Tuning a nanobody against the autoproteolytic subunit of DNA polymerase V

The target is the autoproteolytic subunit of translesion error-prone DNA polymerase V from Alphaproteobacteria.

Target sequence: MLDSISYIGPIHSGLALSLPLAPSKVHCGFPSAAEDWLEDKLDLNQKLIKSPSSTFLFRVEGESMTGVGINDGDLLIVDRSIMPKHGKVVVAMVGGDMTVKRLNLKSNPPQLDPANPHFKSITEEFTVWGVVTSSITEL

Starting nanobody, numbered sequentially along its chain: QVQLVESGGGLVQPGRSLRLSCAASGYLIRILENAWYRQAPGKQRELVASILLPTSKTYADSVKGRFTISRDNGKNTVYLQMNSLKPEDTAVYYCNVRYFDYWGQGTQVTVSS

The predicted pose of the binder on its target:
């Protein structure tokens, strides 16, 4: 079973959308902390995208990374400005194809490891294209 | 800490060759795209050559057929073989991990009679 990812495109800028973020703590025996509630807002683009000009979207096609919560059909947020280090989940190029795997720099030579025991590590030469910072699963 | 150290530049006559070296530390060159750039006086820095995979190399039109980029993964070193040098190749040459802001101090190549 081969897995892959498909490139969608760069991150598009849109209107800022700040949505209320529910507090994790409601109160401590006093009236509700409505003031805390009104002060907490979150824009998902600002939360998830630190370097828009270096950030790109991919679609996951396969199951090799399910052990880290990356499922078939998920979107990946990939940042090309982050230096890839051991243990990072990366988008990598192998033989002209792109894949998502965990970077293993402790092996010699370096390899790409799946997060699914039914898949084999990739020991061929590869180049890291970018570091995955987030995945998005639609339920 | 990422460090890039260029060497091998010098003064040469037109038609001669030089080999530039870029010794890298703090990352493995084999897992990233490596590139050579150059900057002539009064001009913007330009891409000269890049290597993504052993079989995936890119060259500026002005150097195609004369320059060859290569790497030695065991020495963690990137090379630029520059043949048939011309006066217009005169520049400071920089190696770079492409798309990252890691640069060495560069090595001067001067081609004149």
């Amino acid at each position: 079973m081969l897995d892959s990812i498909s490139y969608i495109g760069p991150i598009h800028s849109g209107l800022a959308l700040s949505l209320p973020l529910a507090p994790s703590k409601v109160h401590c025996g006093f009236p509700s902390a409505a003031e805390d509630w009104l002060e907490d807002k979150l824009d998902l683009n600002q939360k998830l995208i630190k370097s828009p000009s270096s950030t790109f979207l991919f679609r996951v096609e396969g199951e090799s990374m399910t052990g880290v919560g990356i499922n078939d059909g998920d979107l990946l947020i990939v940042d090309r400005s982050i230096m890839p280090k051991h243990g990072k989940v990366v988008v990598a190029m192998v033989g002209g194809d792109m894949t998502v795997k965990r970077l293993n720099l402790k092996s010699n030579p370096p390899q790409l490891d799946p997060a699914n025991p039914h898949f084999k590590s990739i020991t061929e030469e590869f180049t890291v294209w970018g570091v995955v910072t987030s995945s998005i699963t639609e339920l | 800490q990422v460090q890039l150290v260029e060497s091998g530049g010098g003064l040469v006559q037109p038609g001669r060759s030089l080999r530039l070296s870029c010794a890298a530390s703090g990352y493995l060159i084999r897992i990233l795209e490596n590139a050579w750039y150059r900057q002539a006086p009064g001009k913007q820095r330009e891409l000269v050559a890049s290597i993504l995979l052993p079989t995936s190399k890119t060259y500026a039109d002005s150097v195609k057929g004369r320059f060859t980029i290569s790497r030695d993964n065991g020495k963690n070193t990137v090379y630029l073989q520059m043949n048939s040098l011309k006066p217009e190749d005169t520049a400071v040459y920089y190696c770079n991990v492409r798309y990252f802001d890691y640069w060495g101090q560069g090595t001067q190549v001067t081609v004149s009679s």

All structures and binding effects described here come from computation, not measurement.

The first step swaps Arg30Asn and Leu32Gly in the binder's CDR1. Arg30 rests against target Pro110 and forms a salt bridge with Glu125, while Leu32 covers target Met83 and Pro84. The result is a large predicted loss. The variant has no reliable placement, perhaps because it gives up both a charge pair and a hydrophobic contact.

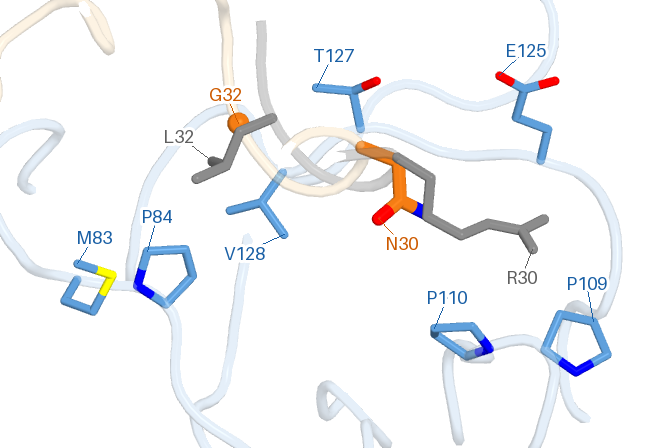
Arg30Asn and Leu32Gly near target Met83, Pro84, Pro110 and Glu125, with old side chains gray, new ones orange and target residues blue. Only one of the repeated predictions is pictured each time, with dashes for its possible hydrogen bonds; the description keeps to bonds found in a majority of the models.

Next come Leu52Ile and Pro54Ser in CDR2. Leu52 touches target Met93 and Thr127, hydrogen bonding to the latter through its backbone, and Pro54 sits against target Glu125. Predicted affinity is higher, and this design becomes the baseline. Ile52 keeps only a nonbonded contact with Thr127, but Ser54 hydrogen bonds to Glu125 through both backbone and side chain. Proline has neither donor, so this plausibly drives the gain, even as binder Arg30 loses its salt bridge.

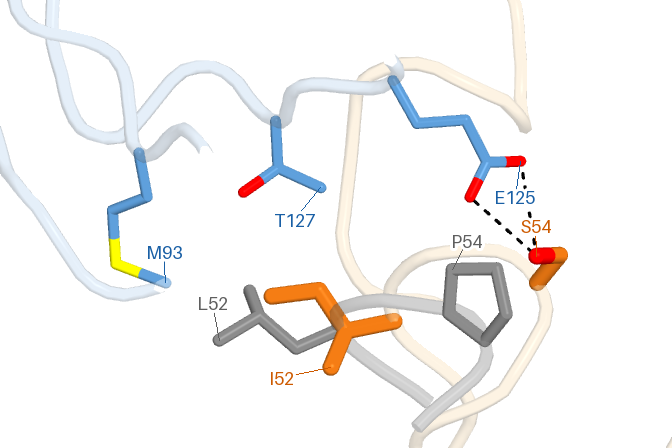
Leu52Ile and Pro54Ser beside target Met93, Glu125 and Thr127.

Arg30Asp and Ser54Glu replace the binder residues that touch target Pro110 and bond to Glu125, respectively. Predicted affinity is much lower. No binding arrangement emerges with confidence, and repulsion between the new acids and Glu125 is a likely cause.

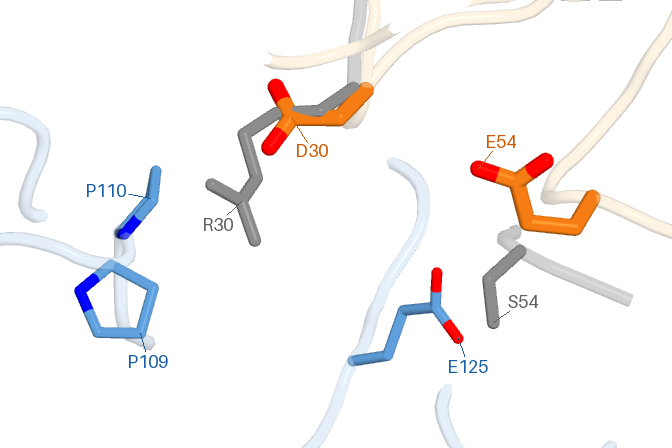
Arg30Asp and Ser54Glu with target Pro109, Pro110 and Glu125.

The following step pairs Leu28Ile with Arg30Lys in CDR1. Leu28 grazes target Leu105 and Pro110, and Arg30 leans on Pro110. This gives a predicted loss. Ile28 only brushes Leu105, and Lys30 is in faint contact with target Pro109, Pro110 and Phe126, suggesting that positive charge alone cannot replace arginine's fit.

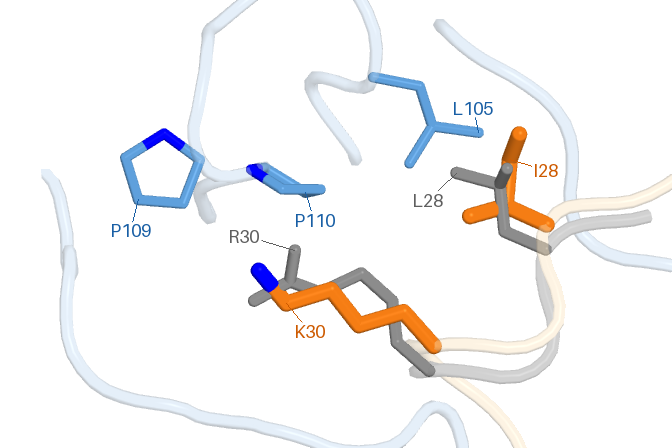
Leu28Ile and Arg30Lys near target Leu105, Pro109 and Pro110.

Tyr27Met changes a CDR1 residue lying against target Met83, while Ser54Arg changes the hydrogen-bond partner of target Glu125. Predicted affinity comes out lower. Met27 still meets Met83, but Arg54 scarcely reaches Glu125 despite its opposite charge. Binder Arg30 regains its salt bridge, which apparently cannot offset the missing serine bonds and thinner contact with Met83 elsewhere.

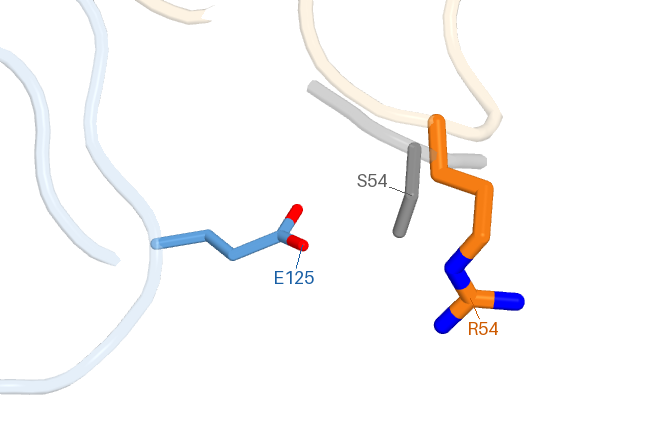
Ser54Arg beside target Glu125.

Then come Ile31Gln in CDR1 and Phe100Tyr in CDR3. Ile31 nestles among target Leu103, Pro110, Phe126 and Val128, with a backbone-to-backbone hydrogen bond to Val128. Phe100 lies across target Arg80, Ser81, Met83 and Pro84. A large predicted loss follows, and the binder's position becomes uncertain. Burying a polar amide in that hydrophobic pocket could be costly, though the added hydroxyl at 100 may contribute.

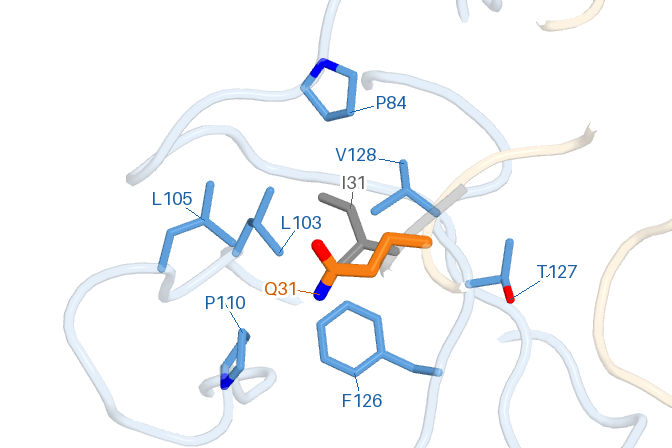
Ile31Gln among target Leu103, Pro110, Phe126 and Val128.

Arg30Ser and Ile31Val alter the neighbors that touch target Pro110 and fill the pocket by Phe126. Predicted affinity is lower than the baseline's. Ser30 only skims Pro110 and Phe126. Val31 loses target Leu103 but preserves the other contacts and the backbone bond, so the shortened residue 30 may be the greater cost.

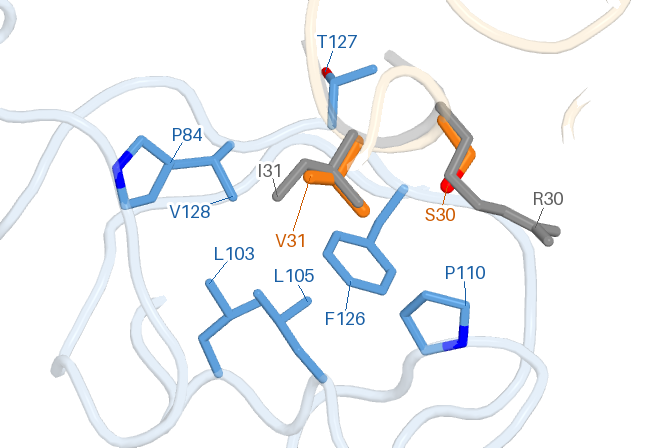
Arg30Ser and Ile31Val with target Leu103, Pro110, Phe126 and Val128.

The next step combines Tyr27Ile, Arg30Tyr and Leu53Tyr. Tyr27 contacts target Met83, Arg30 contacts Pro110, and Leu53 in CDR2 spans Glu125, Phe126 and Thr127. The outcome is a predicted loss. Ile27 and Tyr30 keep their partners, and Tyr53 adds hydrogen bonding to the target backbone from Met93 through Gly96. However, binder Val2 and Leu32 leave Met83, and Phe100 leaves target Arg80, so the new bonds may come at the expense of the wider fit.

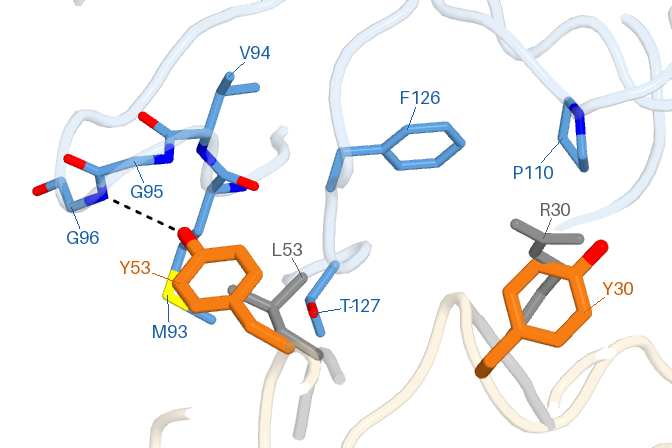
Arg30Tyr and Leu53Tyr near target Met93 through Gly96, Pro110 and Phe126.

Ser56Asn in CDR2 and Arg98Phe in CDR3 change residues with no consistent target contact. The pair brings a predicted gain and joins the baseline. Asn56 stays off the interface, while Phe98 settles against target Arg80, where an aromatic ring probably suits better than another positive charge. The binder also shifts: Tyr27 hydrogen bonds to the backbone of target Pro84, and Ile52 picks up Met93 and a backbone bond to Thr127, although Val2 and Leu32 leave Met83.

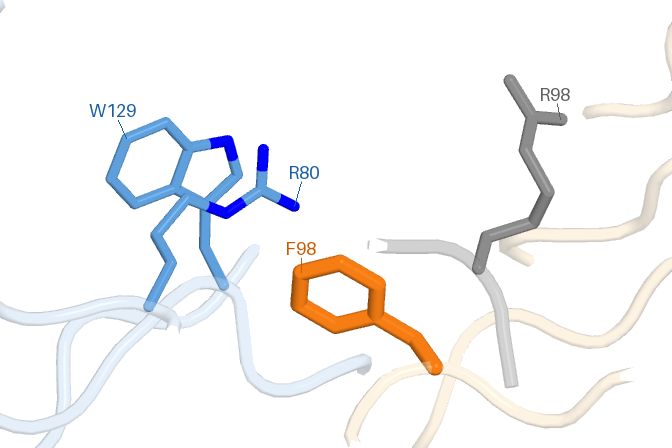
Arg98Phe beside target Arg80 and Trp129.

Back in CDR2, the swaps are Leu53Ile and Ser54Gly. Leu53 touches target Glu125 and Phe126, and Ser54 bonds to Glu125. Predicted affinity is far lower. Ile53 gains a backbone bond to target Thr127 but loses Phe126, Gly54 hardly meets Glu125, and the binder's framework Arg71 loses its salt bridge to that glutamate. Dismantling this polar network is the likely problem.

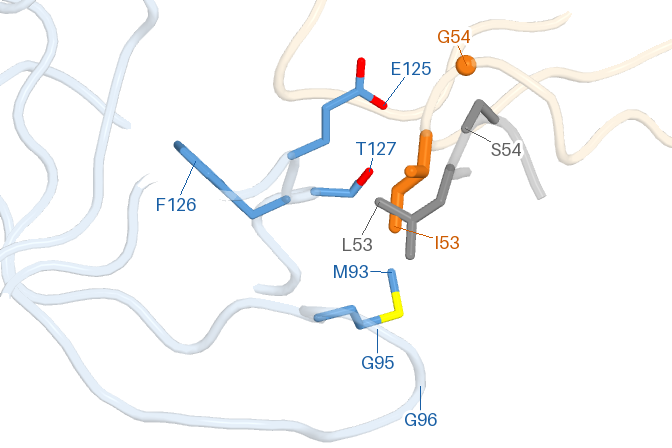
Leu53Ile and Ser54Gly with target Glu125, Phe126 and Thr127.

Glu33Asn changes a CDR1 residue that brushes target Thr127, and Ile52Asn changes one that contacts both Thr127 and Met93. Together they produce a large predicted loss. Asn33 has no stable partner, while Asn52 hydrogen bonds to Thr127 but abandons Met93. Binder Phe98 and Tyr27 also lose their links to Arg80 and the Pro84 backbone. A hydrophobic residue at 52 may help seat the whole binder.

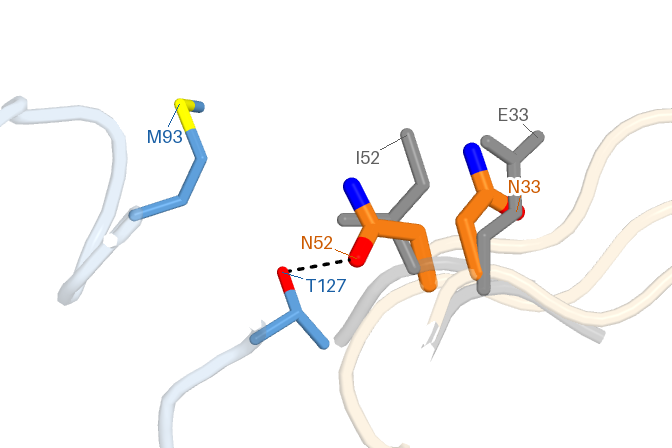
Glu33Asn and Ile52Asn near target Met93 and Thr127.

With Leu32Pro and Tyr99Arg, both CDR1 and CDR3 change. Leu32 touches target Pro84, while Tyr99 covers the target loop from Arg80 to Pro84 and hydrogen bonds to the Trp129 backbone. Predicted affinity ends up much lower. The modelled complex is unreliable, but arginine could be repelled by Arg80, and proline could distort the backbone next to binder residue 31.

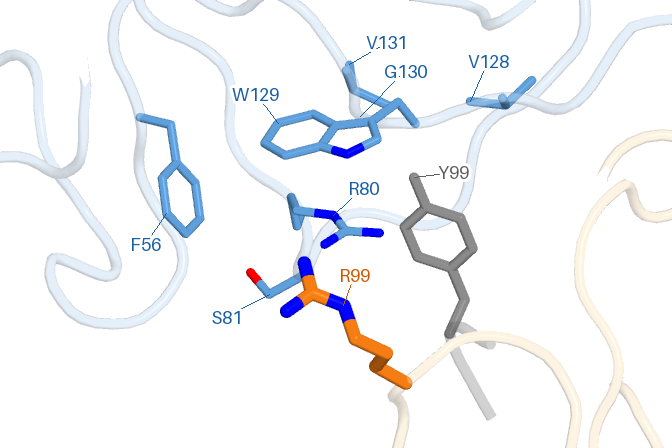
Tyr99Arg, overlaid on the earlier design's pose, near target Arg80, Ser81 and Trp129.

Another step brings together Ile31Val, Leu53Ser and Tyr99Phe. Ile31 occupies the pocket of target Leu103, Pro110 and Phe126, Leu53 touches Glu125 and Phe126, and Tyr99 lies along the Arg80 loop, bonded to Trp129. Predicted affinity is higher, and all three swaps enter the baseline. Val31 trades Leu103 for Leu105 while holding its backbone bond, and Ser53 retains only Glu125. Phe99 gives up its hydrogen bond but now contacts target Val128, Trp129 and Gly130. Shedding the hydroxyl may let the ring sit closer to this strand, though no swap can be credited alone.

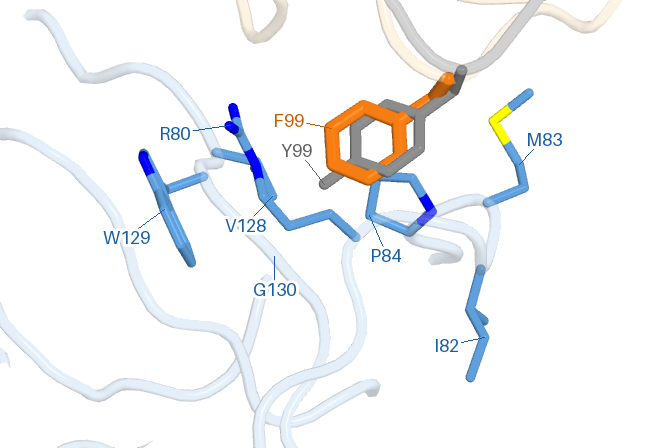
Tyr99Phe among target Arg80, Ile82, Met83, Pro84, Val128, Trp129 and Gly130.

Leu28Tyr, Val31Leu and Ser53Leu follow. Leu28 touches target Pro110, Val31 sits among Leu105, Pro110 and Phe126, and Ser53 meets Glu125. The predicted loss is large. Tyr28 keeps Pro110 and Leu53 recovers Phe126, but Leu31 loses Leu105. Binder Arg30 also comes off Pro110, and Phe99 off Met83 and Val128. The bulkier side chains may disturb the fit, outweighing a new salt bridge from binder Glu33 to target Arg80.

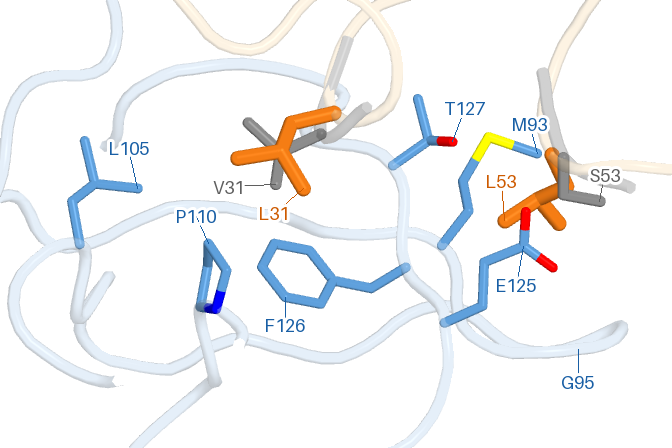
Val31Leu and Ser53Leu with target Leu105, Pro110, Glu125 and Phe126.

Arg30Ser and Ser54Arg exchange the side chains that rest on target Pro110 and bond to Glu125. Predicted affinity is far lower. Ser30 merely grazes target Phe126, Arg54 makes only slight contact with Glu125, and binder Ser53 loses that glutamate too. Each position seems to need its own side-chain length.

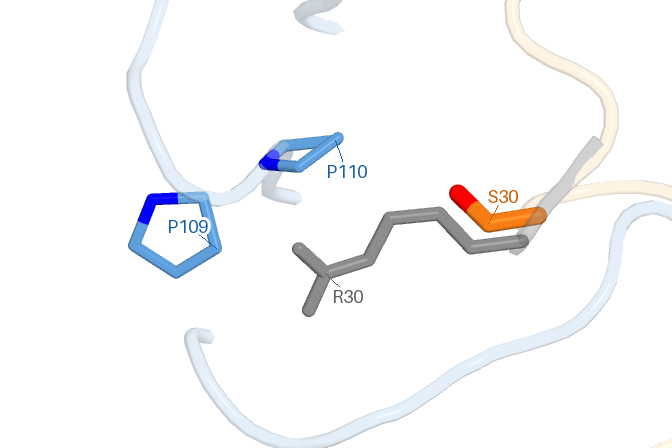
Arg30Ser near target Pro109 and Pro110.

The best design overall carries Ile31Val, Leu52Ile, Leu53Ser, Pro54Ser, Ser56Asn, Arg98Phe and Tyr99Phe. Its predicted affinity is much higher than that of the start, and its interface is modelled with confidence.

Final sequence: QVQLVESGGGLVQPGRSLRLSCAASGYLIRVLENAWYRQAPGKQRELVASIISSTNKTYADSVKGRFTISRDNGKNTVYLQMNSLKPEDTAVYYCNVFFFDYWGQGTQVTVSS

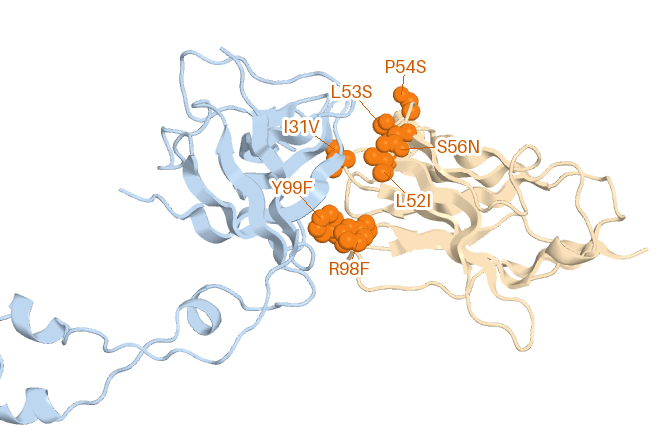
The whole final complex, with the target pale blue, the binder pale orange and side chains that differ from the start as orange spheres.

Against this target, the predictions favor a compact, beta-branched hydrophobic residue at binder position 31, filling the pocket of target Leu105, Pro110 and Phe126 while its backbone bonds to Val128. They favor aromatic rings at binder positions 98 to 100, especially phenylalanine at 99, over target Arg80 to Pro84 and the neighboring Val128 to Gly130 strand. Binder Tyr27 and Leu32 complete the cover around Pro84. Target Glu125 is best met by a serine at 54 and framework Arg71, with a small residue accepted at 53, while target Met93 and Thr127 suit a hydrophobic residue at 52.

Because swaps always come in groups, the warnings are inferences. The predictions argue against a polar residue at binder position 31 or 52, positive charge facing target Arg80, glycine or proline at 32, and glycine or a long charged side chain at 54. Arg30 is also worth keeping against target Pro110, since every design that replaces it has lower predicted affinity than its baseline.